# Side-chain swaps in a minibinder against Vibrionaceae serine acetyltransferase

The site on Vibrionaceae serine acetyltransferase posed the problem of covering a largely hydrophobic, mostly helical surface while accommodating the polar groups within and around it. The starting design was a 66-residue minibinder that met it with two helices. Nothing was tested at the bench: all structures and binding outcomes came from computation.

Target sequence: MISLRKVVRYLTKRAPEKLLPIDIDIMYWFRNNRMFYLSKMWKNKIYYKYNVDISVQSQISSMVRFTHPVGIVIGDKAIIKDNVIILQGVTIGGSFNNGCEQIIEENVILCAGAKILGKVTIGKGAIIGANAVITKDVPENMVATGYNLLLSKAAKEYE

Starting binder: KKERLEEFAFMFIIMTAEFIDEVKKLLKRKKNSNDDDDKEDIDEEIKKTIIDFILGVSIMLKSLAR

The two are predicted to dock like this:
Amino acid sequence: MISLRKVVRYLTKRAPEKLLPIDIDIMYWFRNNRMFYLSKMWKNKIYYKYNVDISVQSQISSMVRFTHPVGIVIGDKAIIKDNVIILQGVTIGGSFNNGCEQIIEENVILCAGAKILGKVTIGKGAIIGANAVITKDVPENMVATGYNLLLSKAAKEYE
Amino acid sequence: KKERLEEFAFMFIIMTAEFIDEVKKLLKRKKNSNDDDDKEDIDEEIKKTIIDFILGVSIMLKSLAR
Repeated sequence: MISLRKVVRYLTKRAPEKLLPIDIDIMYWFRNNRMFYLSKMWKNKIYYKYNVDISVQSQISSMVRFTHPVGIVIGDKAIIKDNVIILQGVTIGGSFNNGCEQIIEENVILCAGAKILGKVTIGKGAIIGANAVITKDVPENMVATGYNLLLSKAAKEYE
Repeated sequence: KKERLEEFAFMFIIMTAEFIDEVKKLLKRKKNSNDDDDKEDIDEEIKKTIIDFILGVSIMLKSLAR
């Protein structure tokens, strides 16, 4: 899991989008070895380094990409599969009762500011549009958006 | 076993590098400060950083031992 290549990448890379996945893997390594104090300490390092709030109890694939690693919140019950792309300002979390699971299947794209709230499964290859608020399952390969309804100035006047 | 020991060594290297970098930043802030109260606050943060590192190393060694 932690390899020499990963260590070299971590110590030599400066780009936040390349470092954040490694910092998450470090946080999980401490958790998986039952070093919970160090895992939480690393969560706090992630928070201060990137302004990203990722729960120690989350399950994010090491193959997830964060293209703009800022303003992201990922809760305890989030399960995020391979090759998911997560943009800035994305929130994945349960209700206020914190009991709901979010499953983000492979190859999903979560566009900037998307909110995945409650018990939700996002199917393979789905695209969640910018600032979309998702509280229900999205089938695979579907696009869920807040839509841009374009009205001509003339239509506005008549309708 | 060998792979587990290697992972611990790699994590120790990462923790040490992060520790050194943090202490360097704090010492630079202290050197650039014109306020004795701020310098005292920075000194306390340095002490906390050292204690946290020593504790982290202890946790790592305890986990490695059993």

The binder's first helix lay across target Ile2, Val7, Tyr10, Ile26, Trp29, Phe30 and Trp42, with salt bridges to Lys45 and Lys49. Its second helix mainly covered target Met35, Tyr37 and Leu38. In each round, a script made swaps in the parent, the best design up to that point. Swapped positions always belong to the binder.

## Round 1

Glu7→Lys + Ala17→Leu + Ser63→Trp underperformed the starting design in silico. Lys7 still touched target Trp29 but traded its hydrogen bond there for one to the target's Ile2 backbone. Leu17 reached target Leu11 more fully, and Trp63 added contact with target Trp29 and Asn33, hydrogen-bonding to the latter. However, binder Phe8 lost target Trp29 and Met35, and binder Met60 lost Trp29. The large indole may have displaced existing packing.

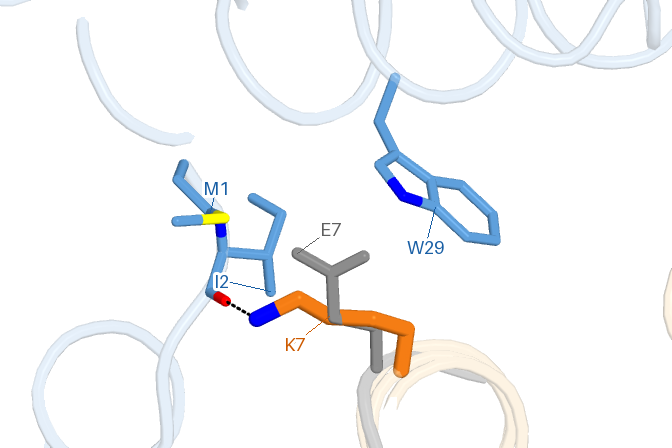
Glu7→Lys near target Met1, Ile2 and Trp29, with the old side chain gray, the new one orange and target residues blue. Each close-up shows one of several predicted models, with close polar atoms joined by dashes; the text counts only contacts that most of the models share.

## Round 2

Glu7→Leu + Ile59→Phe came out far behind in the prediction, and the complex could not be modelled reliably. Leucine could not reproduce the hydrogen bond from Glu7 to target Trp29. Phenylalanine may also have been too bulky for the place Ile59 occupied among target Met35, Tyr37 and Leu38.

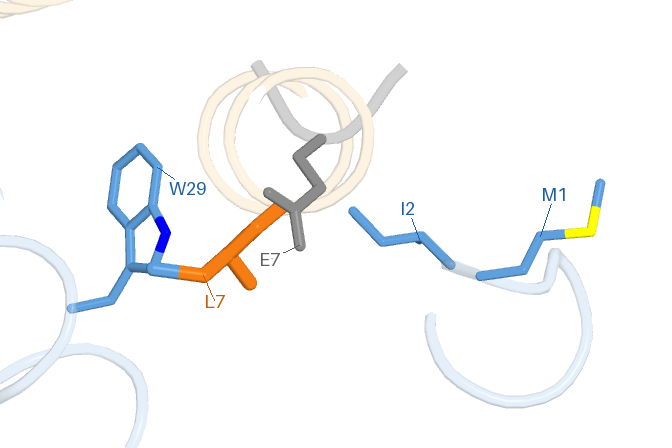
Glu7→Leu beside target Met1, Ile2 and Trp29.

## Round 3

With Glu7→Gln + Phe8→His + Ser63→Asn, predicted affinity increased, and this variant became the parent. Gln7 kept the hydrogen bond to target Trp29, added one to the target's Ile2 backbone and lay against Met1 and Ile2. His8 retained target Trp29 but gave up Met35. Asn63 stayed on Met35 and hydrogen-bonded to the target's Asn33 backbone. Amides both donate and accept hydrogen bonds, which plausibly suited these exposed loop backbones, although no swap was isolated.

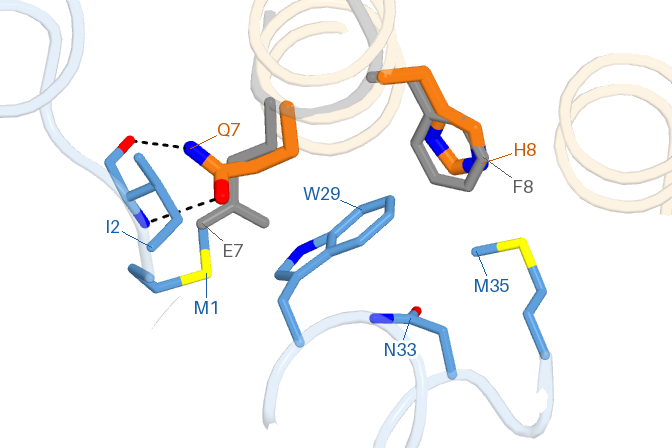
Glu7→Gln + Phe8→His with target Met1, Ile2, Trp29, Asn33 and Met35.

## Round 4

Glu3→Ser + Glu18→Gln was predicted to be roughly neutral, and the parent was kept. Ser3 only grazed target Met1, which Glu3 had rested against. Gln18 preserved the hydrogen bond to target Tyr10 and the packing with Tyr10 and Trp42, but lost the salt bridge to Lys49. That ion pair therefore appeared dispensable.

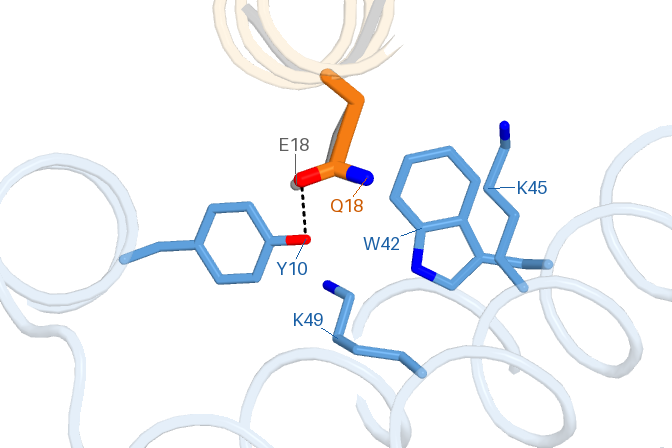
Glu18→Gln among target Tyr10, Trp42, Lys45 and Lys49.

## Round 5

Glu3→Gln + Ile13→Pro was predicted to be strongly deleterious and gave no dependable binding geometry. Glu3 had touched target Met1, while Ile13 had only brushed target Val7 and Leu11. Proline, which lacks a backbone NH, was the likelier cause because it could distort the first helix.

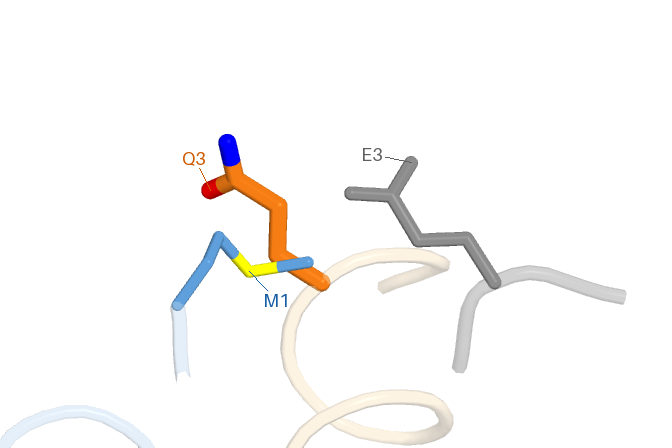
Glu3→Gln near target Met1, with the variant laid onto the parent's pose.

## Round 6

For Glu3→Phe + Met60→Val + Asn63→Tyr, predicted affinity fell sharply and the binder's placement became uncertain. Phe3 put a ring at the contact with target Met1. Met60 had spanned target Trp29, Phe30, Met35 and Leu38, a reach that valine probably could not match. Tyr63 replaced the amide bonded to the target's Asn33 backbone. Their separate effects remained unresolved.

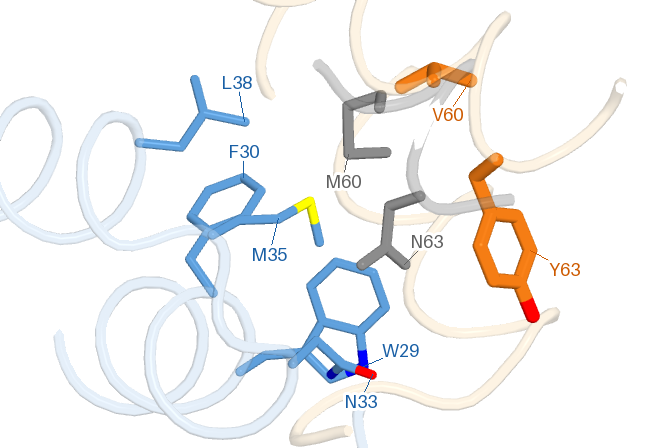
Met60→Val + Asn63→Tyr laid onto the parent's pose, near target Trp29, Phe30, Asn33, Met35 and Leu38.

## Round 7

Phe10→Met + Glu22→Gln + Asn63→Thr came out behind the parent in the prediction. Met10 covered target Ser3, Leu4 and Val7 as Phe10 had. Uncharged Gln22 lost the salt bridge to target Lys45 and found no stable partner. Thr63 kept target Met35 but not the bond to the Asn33 backbone, and binder Met60 lost target Phe30. The missing polar interactions offered a plausible explanation.

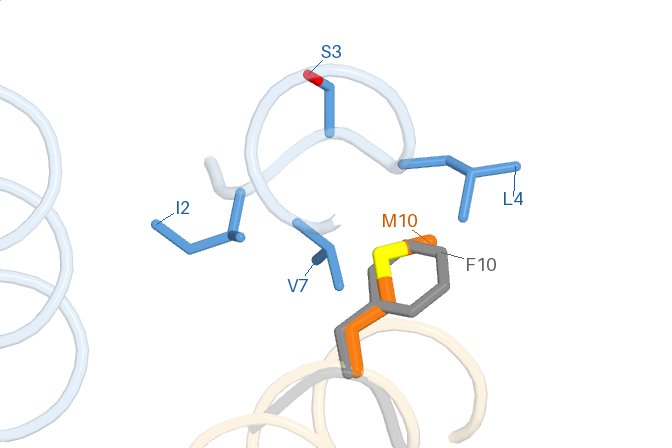
Phe10→Met alongside target Ile2, Ser3, Leu4 and Val7.

## Round 8

Met11→Trp + Glu18→Phe decreased predicted affinity. Trp11 retained target Ile2, Ile26 and Trp29. Phe18 stayed on target Trp42 but exchanged Tyr10 and Lys49 for Phe30, Leu38 and Met41. The binder shifted: its Met15 gained target Trp29 and Met35, and its Glu45 hydrogen-bonded to target Tyr37, while its Gln7 and His8 both lost Trp29. The added bulk seemed to move the helix at the expense of established contacts.

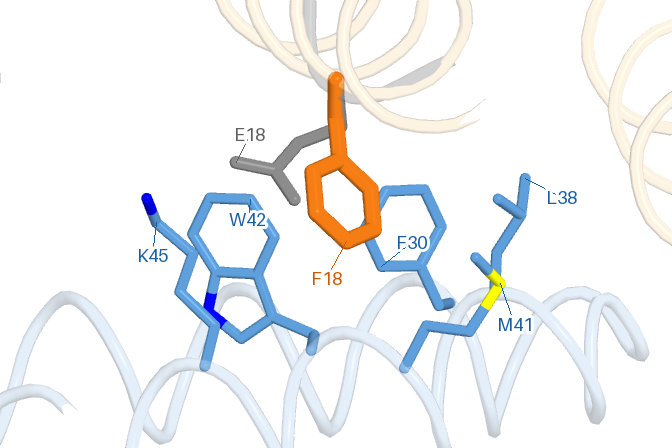
Glu18→Phe with target Phe30, Leu38, Met41, Trp42 and Lys45, the parent being laid onto the new pose.

## Round 9

Ile14→Asp + Met15→Phe + Glu22→Lys underperformed badly in silico, leaving no trustworthy model of the complex. Ile14 had sat among target Val7, Tyr10, Ile26 and Trp42, where burying a carboxylate would be costly. Phe15 replaced a flexible chain against target Phe30 and Trp42 with a rigid ring. Lys22 put a like charge where Glu22 had paired with target Lys45. Any of these could have contributed.

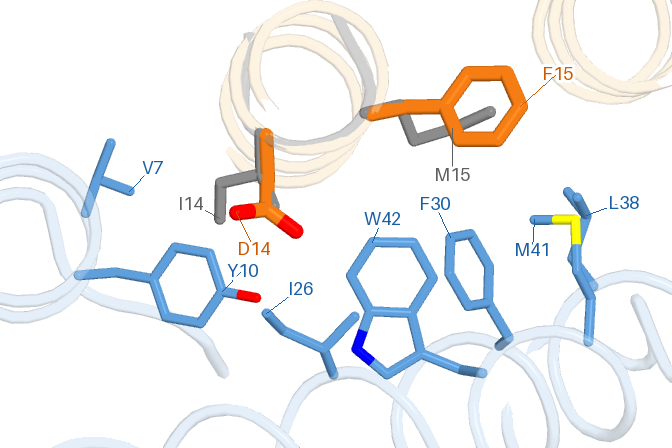
Ile14→Asp + Met15→Phe laid onto the parent's pose, among target Val7, Tyr10, Ile26, Phe30, Leu38, Met41 and Trp42.

## Round 10

Met11→Leu + Leu55→Met left predicted affinity about the same, so the parent stood. Leu11 kept target Ile2, Ile26 and Trp29 and added Phe30, while Met55 took over the contact with target Tyr37. Both positions seemed to tolerate an exchange between nonpolar chains of similar size.

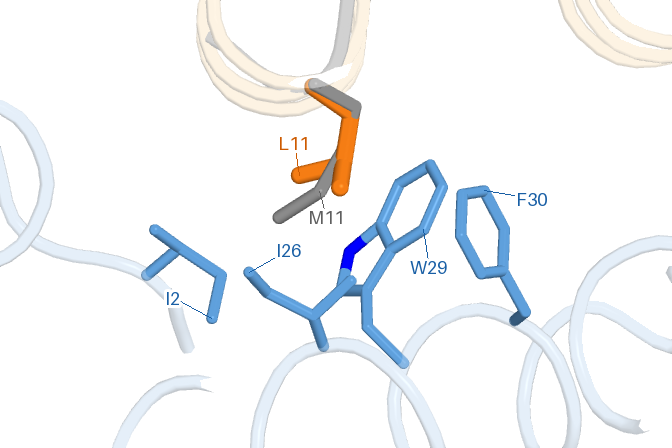
Met11→Leu against target Ile2, Ile26, Trp29 and Phe30.

## Round 11

Ile14→Pro + Glu22→Ser + Met60→Phe fell far behind in the prediction, with no reliable docked arrangement. Proline probably disturbed the helix where Ile14 had met target Val7, Tyr10, Ile26 and Trp42. Ser22 could not form the salt bridge to target Lys45, and Phe60 may have fitted poorly where methionine had threaded among target Trp29, Phe30, Met35 and Leu38.

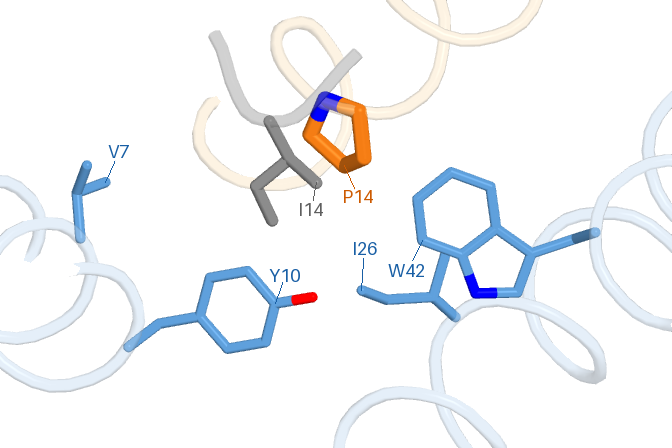
Ile14→Pro near target Val7, Tyr10, Ile26 and Trp42.

## Round 12

His8→Leu + Asn63→Leu caused a large decrease in predicted affinity. Leu8 made only glancing contact with target Trp29, where the histidine ring had rested. Leu63 kept target Met35 but could not hydrogen-bond to the Asn33 backbone, and binder Met11 lost target Ile2. These losses suggested that ring shape and polarity mattered here, though they did not fully explain the size of the drop.

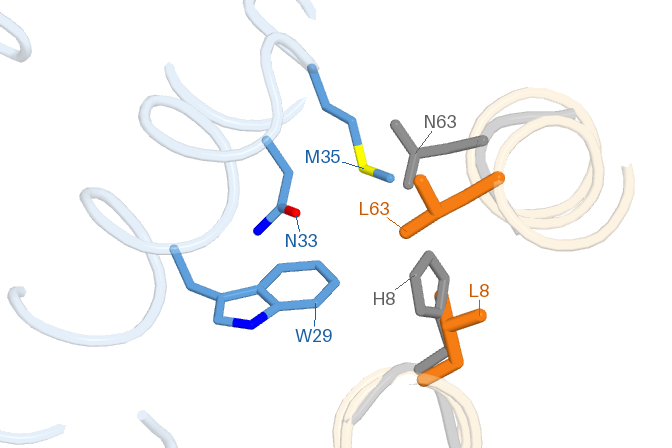
His8→Leu + Asn63→Leu beside target Trp29, Asn33 and Met35.

## Round 13

Gln7→Phe + Met15→Tyr + Asn63→Leu was predicted to be highly deleterious, and the binding mode was left undetermined. Phe7 and Leu63 removed the amides that had bonded to target Trp29 and to the backbones of Ile2 and Asn33. Tyr15 may additionally have crowded target Phe30 and Trp42, the neighbors of Met15.

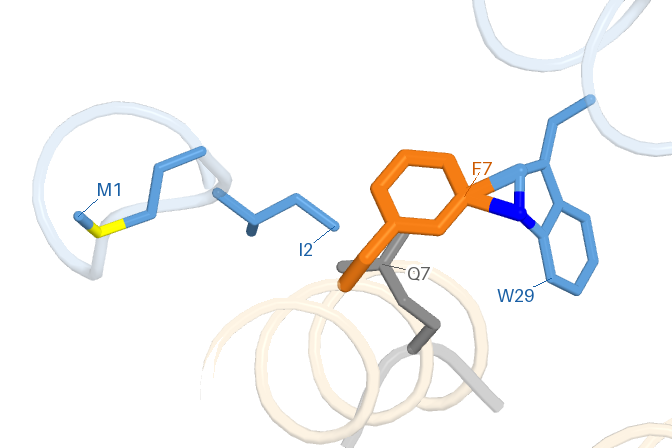
Gln7→Phe with target Met1, Ile2 and Trp29.

## Round 14

Phe10→Lys + Glu18→Ser came out about level in the prediction and was not carried forward. Lys10 gave up target Ser3 but still lay along Leu4 and Val7, and it hydrogen-bonded to the target's Ile2 backbone. Its long aliphatic stem apparently stood in for the ring. Ser18 kept only target Trp42, so the links from Glu18 to target Tyr10 and Lys49 seemed inessential, unless Lys10 compensated.

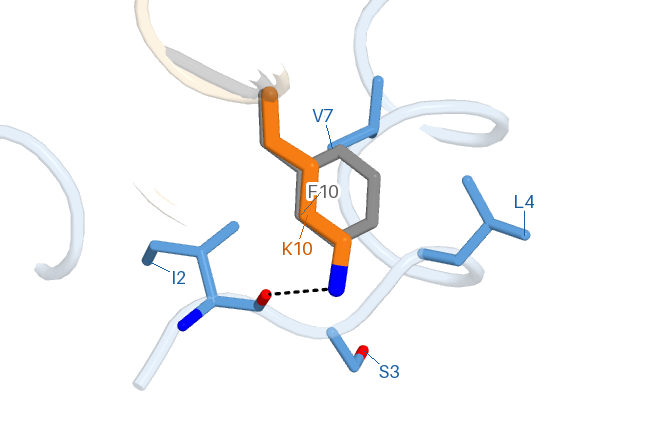
Phe10→Lys next to target Ile2, Ser3, Leu4 and Val7.

## Round 15

Gln7→Tyr + Glu18→Ser underperformed the parent by a wide margin in silico. Tyr7 touched target Ile2 and Trp29 without the hydrogen bonds of glutamine, and Ser18 merely skimmed target Phe30, Met41 and Trp42. The binder moved, bringing its Met15 onto target Trp29 and its Lys48 and Asp52 onto target Tyr37. Binder Phe10 lost target Ser3 and Leu4, and binder Met11 lost target Ile2. Because Ser18 had been tolerated in round 14, Tyr7 was the more likely cause.

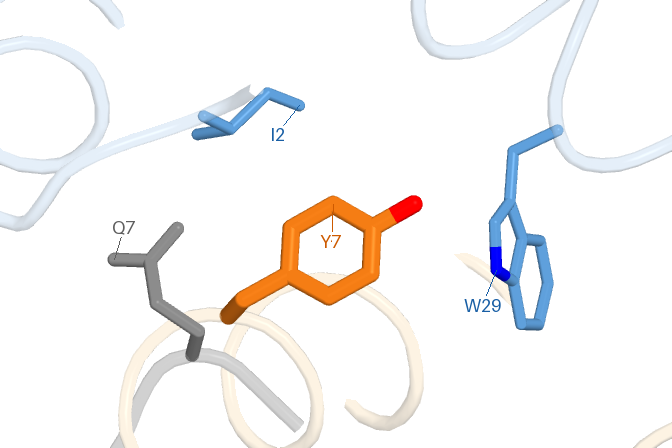
Gln7→Tyr near target Ile2 and Trp29, with the parent laid onto the new pose.

## Round 16

Met11→Val + Glu18→Ser outperformed the parent in silico and replaced it. Val11 kept target Ile26 and Trp29 and exchanged Ile2 for Phe30. Ser18 touched target Trp42, without the former bonds to Tyr10 and Lys49. Binder Ile13 now engaged target Val7 and Leu11, and binder Ala17 met target Tyr10, although binder Ile14 lost target Trp42 and binder Met60 lost target Leu38. The smaller side chains may together have let the first helix settle closer, but neither was tried alone.

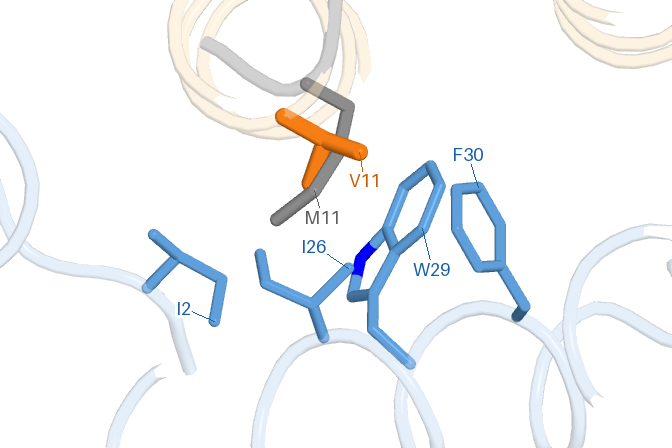
Met11→Val among target Ile2, Ile26, Trp29 and Phe30.

## Round 17

Ala17→Glu + Ile59→Lys was predicted to be strongly deleterious relative to the new parent. Glu17 left target Tyr10 for Leu11 and formed a salt bridge with target Lys13. Lys59 kept target Leu38 but lost Met35 and Tyr37. Binder Val11 also lost target Ile26, and binder Leu55 lost target Tyr37. The new ion pair apparently could not offset the lost hydrophobic packing.

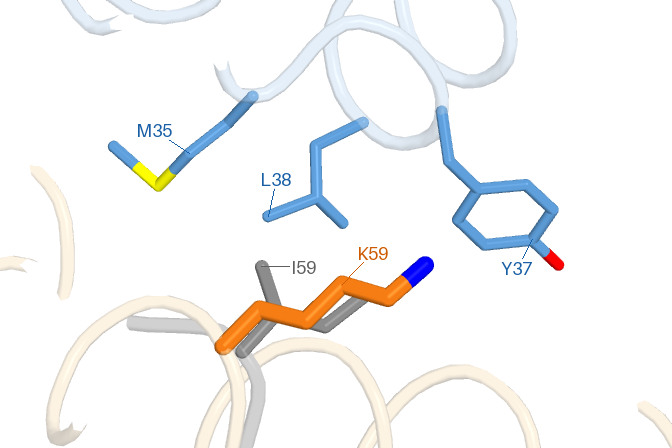
Ile59→Lys beside target Met35, Tyr37 and Leu38.

## What the predictions favored

The best design was the round 16 variant, carrying Glu7→Gln + Phe8→His + Met11→Val + Glu18→Ser + Ser63→Asn. It came out ahead of the starting design in the prediction, with a confidently modelled interface.

Final binder: KKERLEQHAFVFIIMTASFIDEVKKLLKRKKNSNDDDDKEDIDEEIKKTIIDFILGVSIMLKNLAR

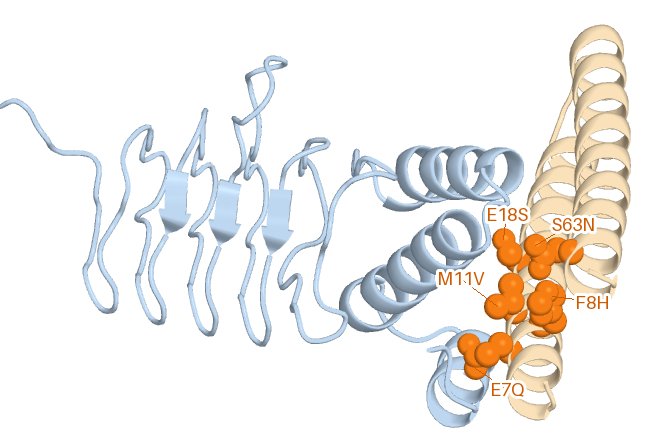
The final complex, with the target pale blue, the binder pale orange and side chains that differ from the start as orange spheres.

Because swaps always came in groups, the preferences at single positions were inferences. At the center, the predictions favored nonpolar side chains of moderate size: binder Val11 against target Ile26, Trp29 and Phe30, binder Ile14 against target Val7, Tyr10 and Ile26, and binder Met15 against target Phe30 and Trp42. On the second helix, binder Leu55, Ile59 and Met60 together covered target Trp29, Phe30, Met35 and Tyr37, with Ile59 also reaching Leu38.

At the edges, the predictions favored amides at binder positions 7 and 63, bonded to the target's Ile2 and Asn33 backbones. They also favored a ring at binder position 8 against target Trp29, and glutamate at 22 opposite target Lys45. Small residues suited binder positions 17 and 18, while 3, 10 and 55 allowed some variation.

The features to avoid, judging from the variants predicted to bind less well, were proline in the first helix, charge at binder positions 14 or 59, large hydrophobic replacements for the amides, and new aromatic rings at 11, 15, 18, 59 or 60.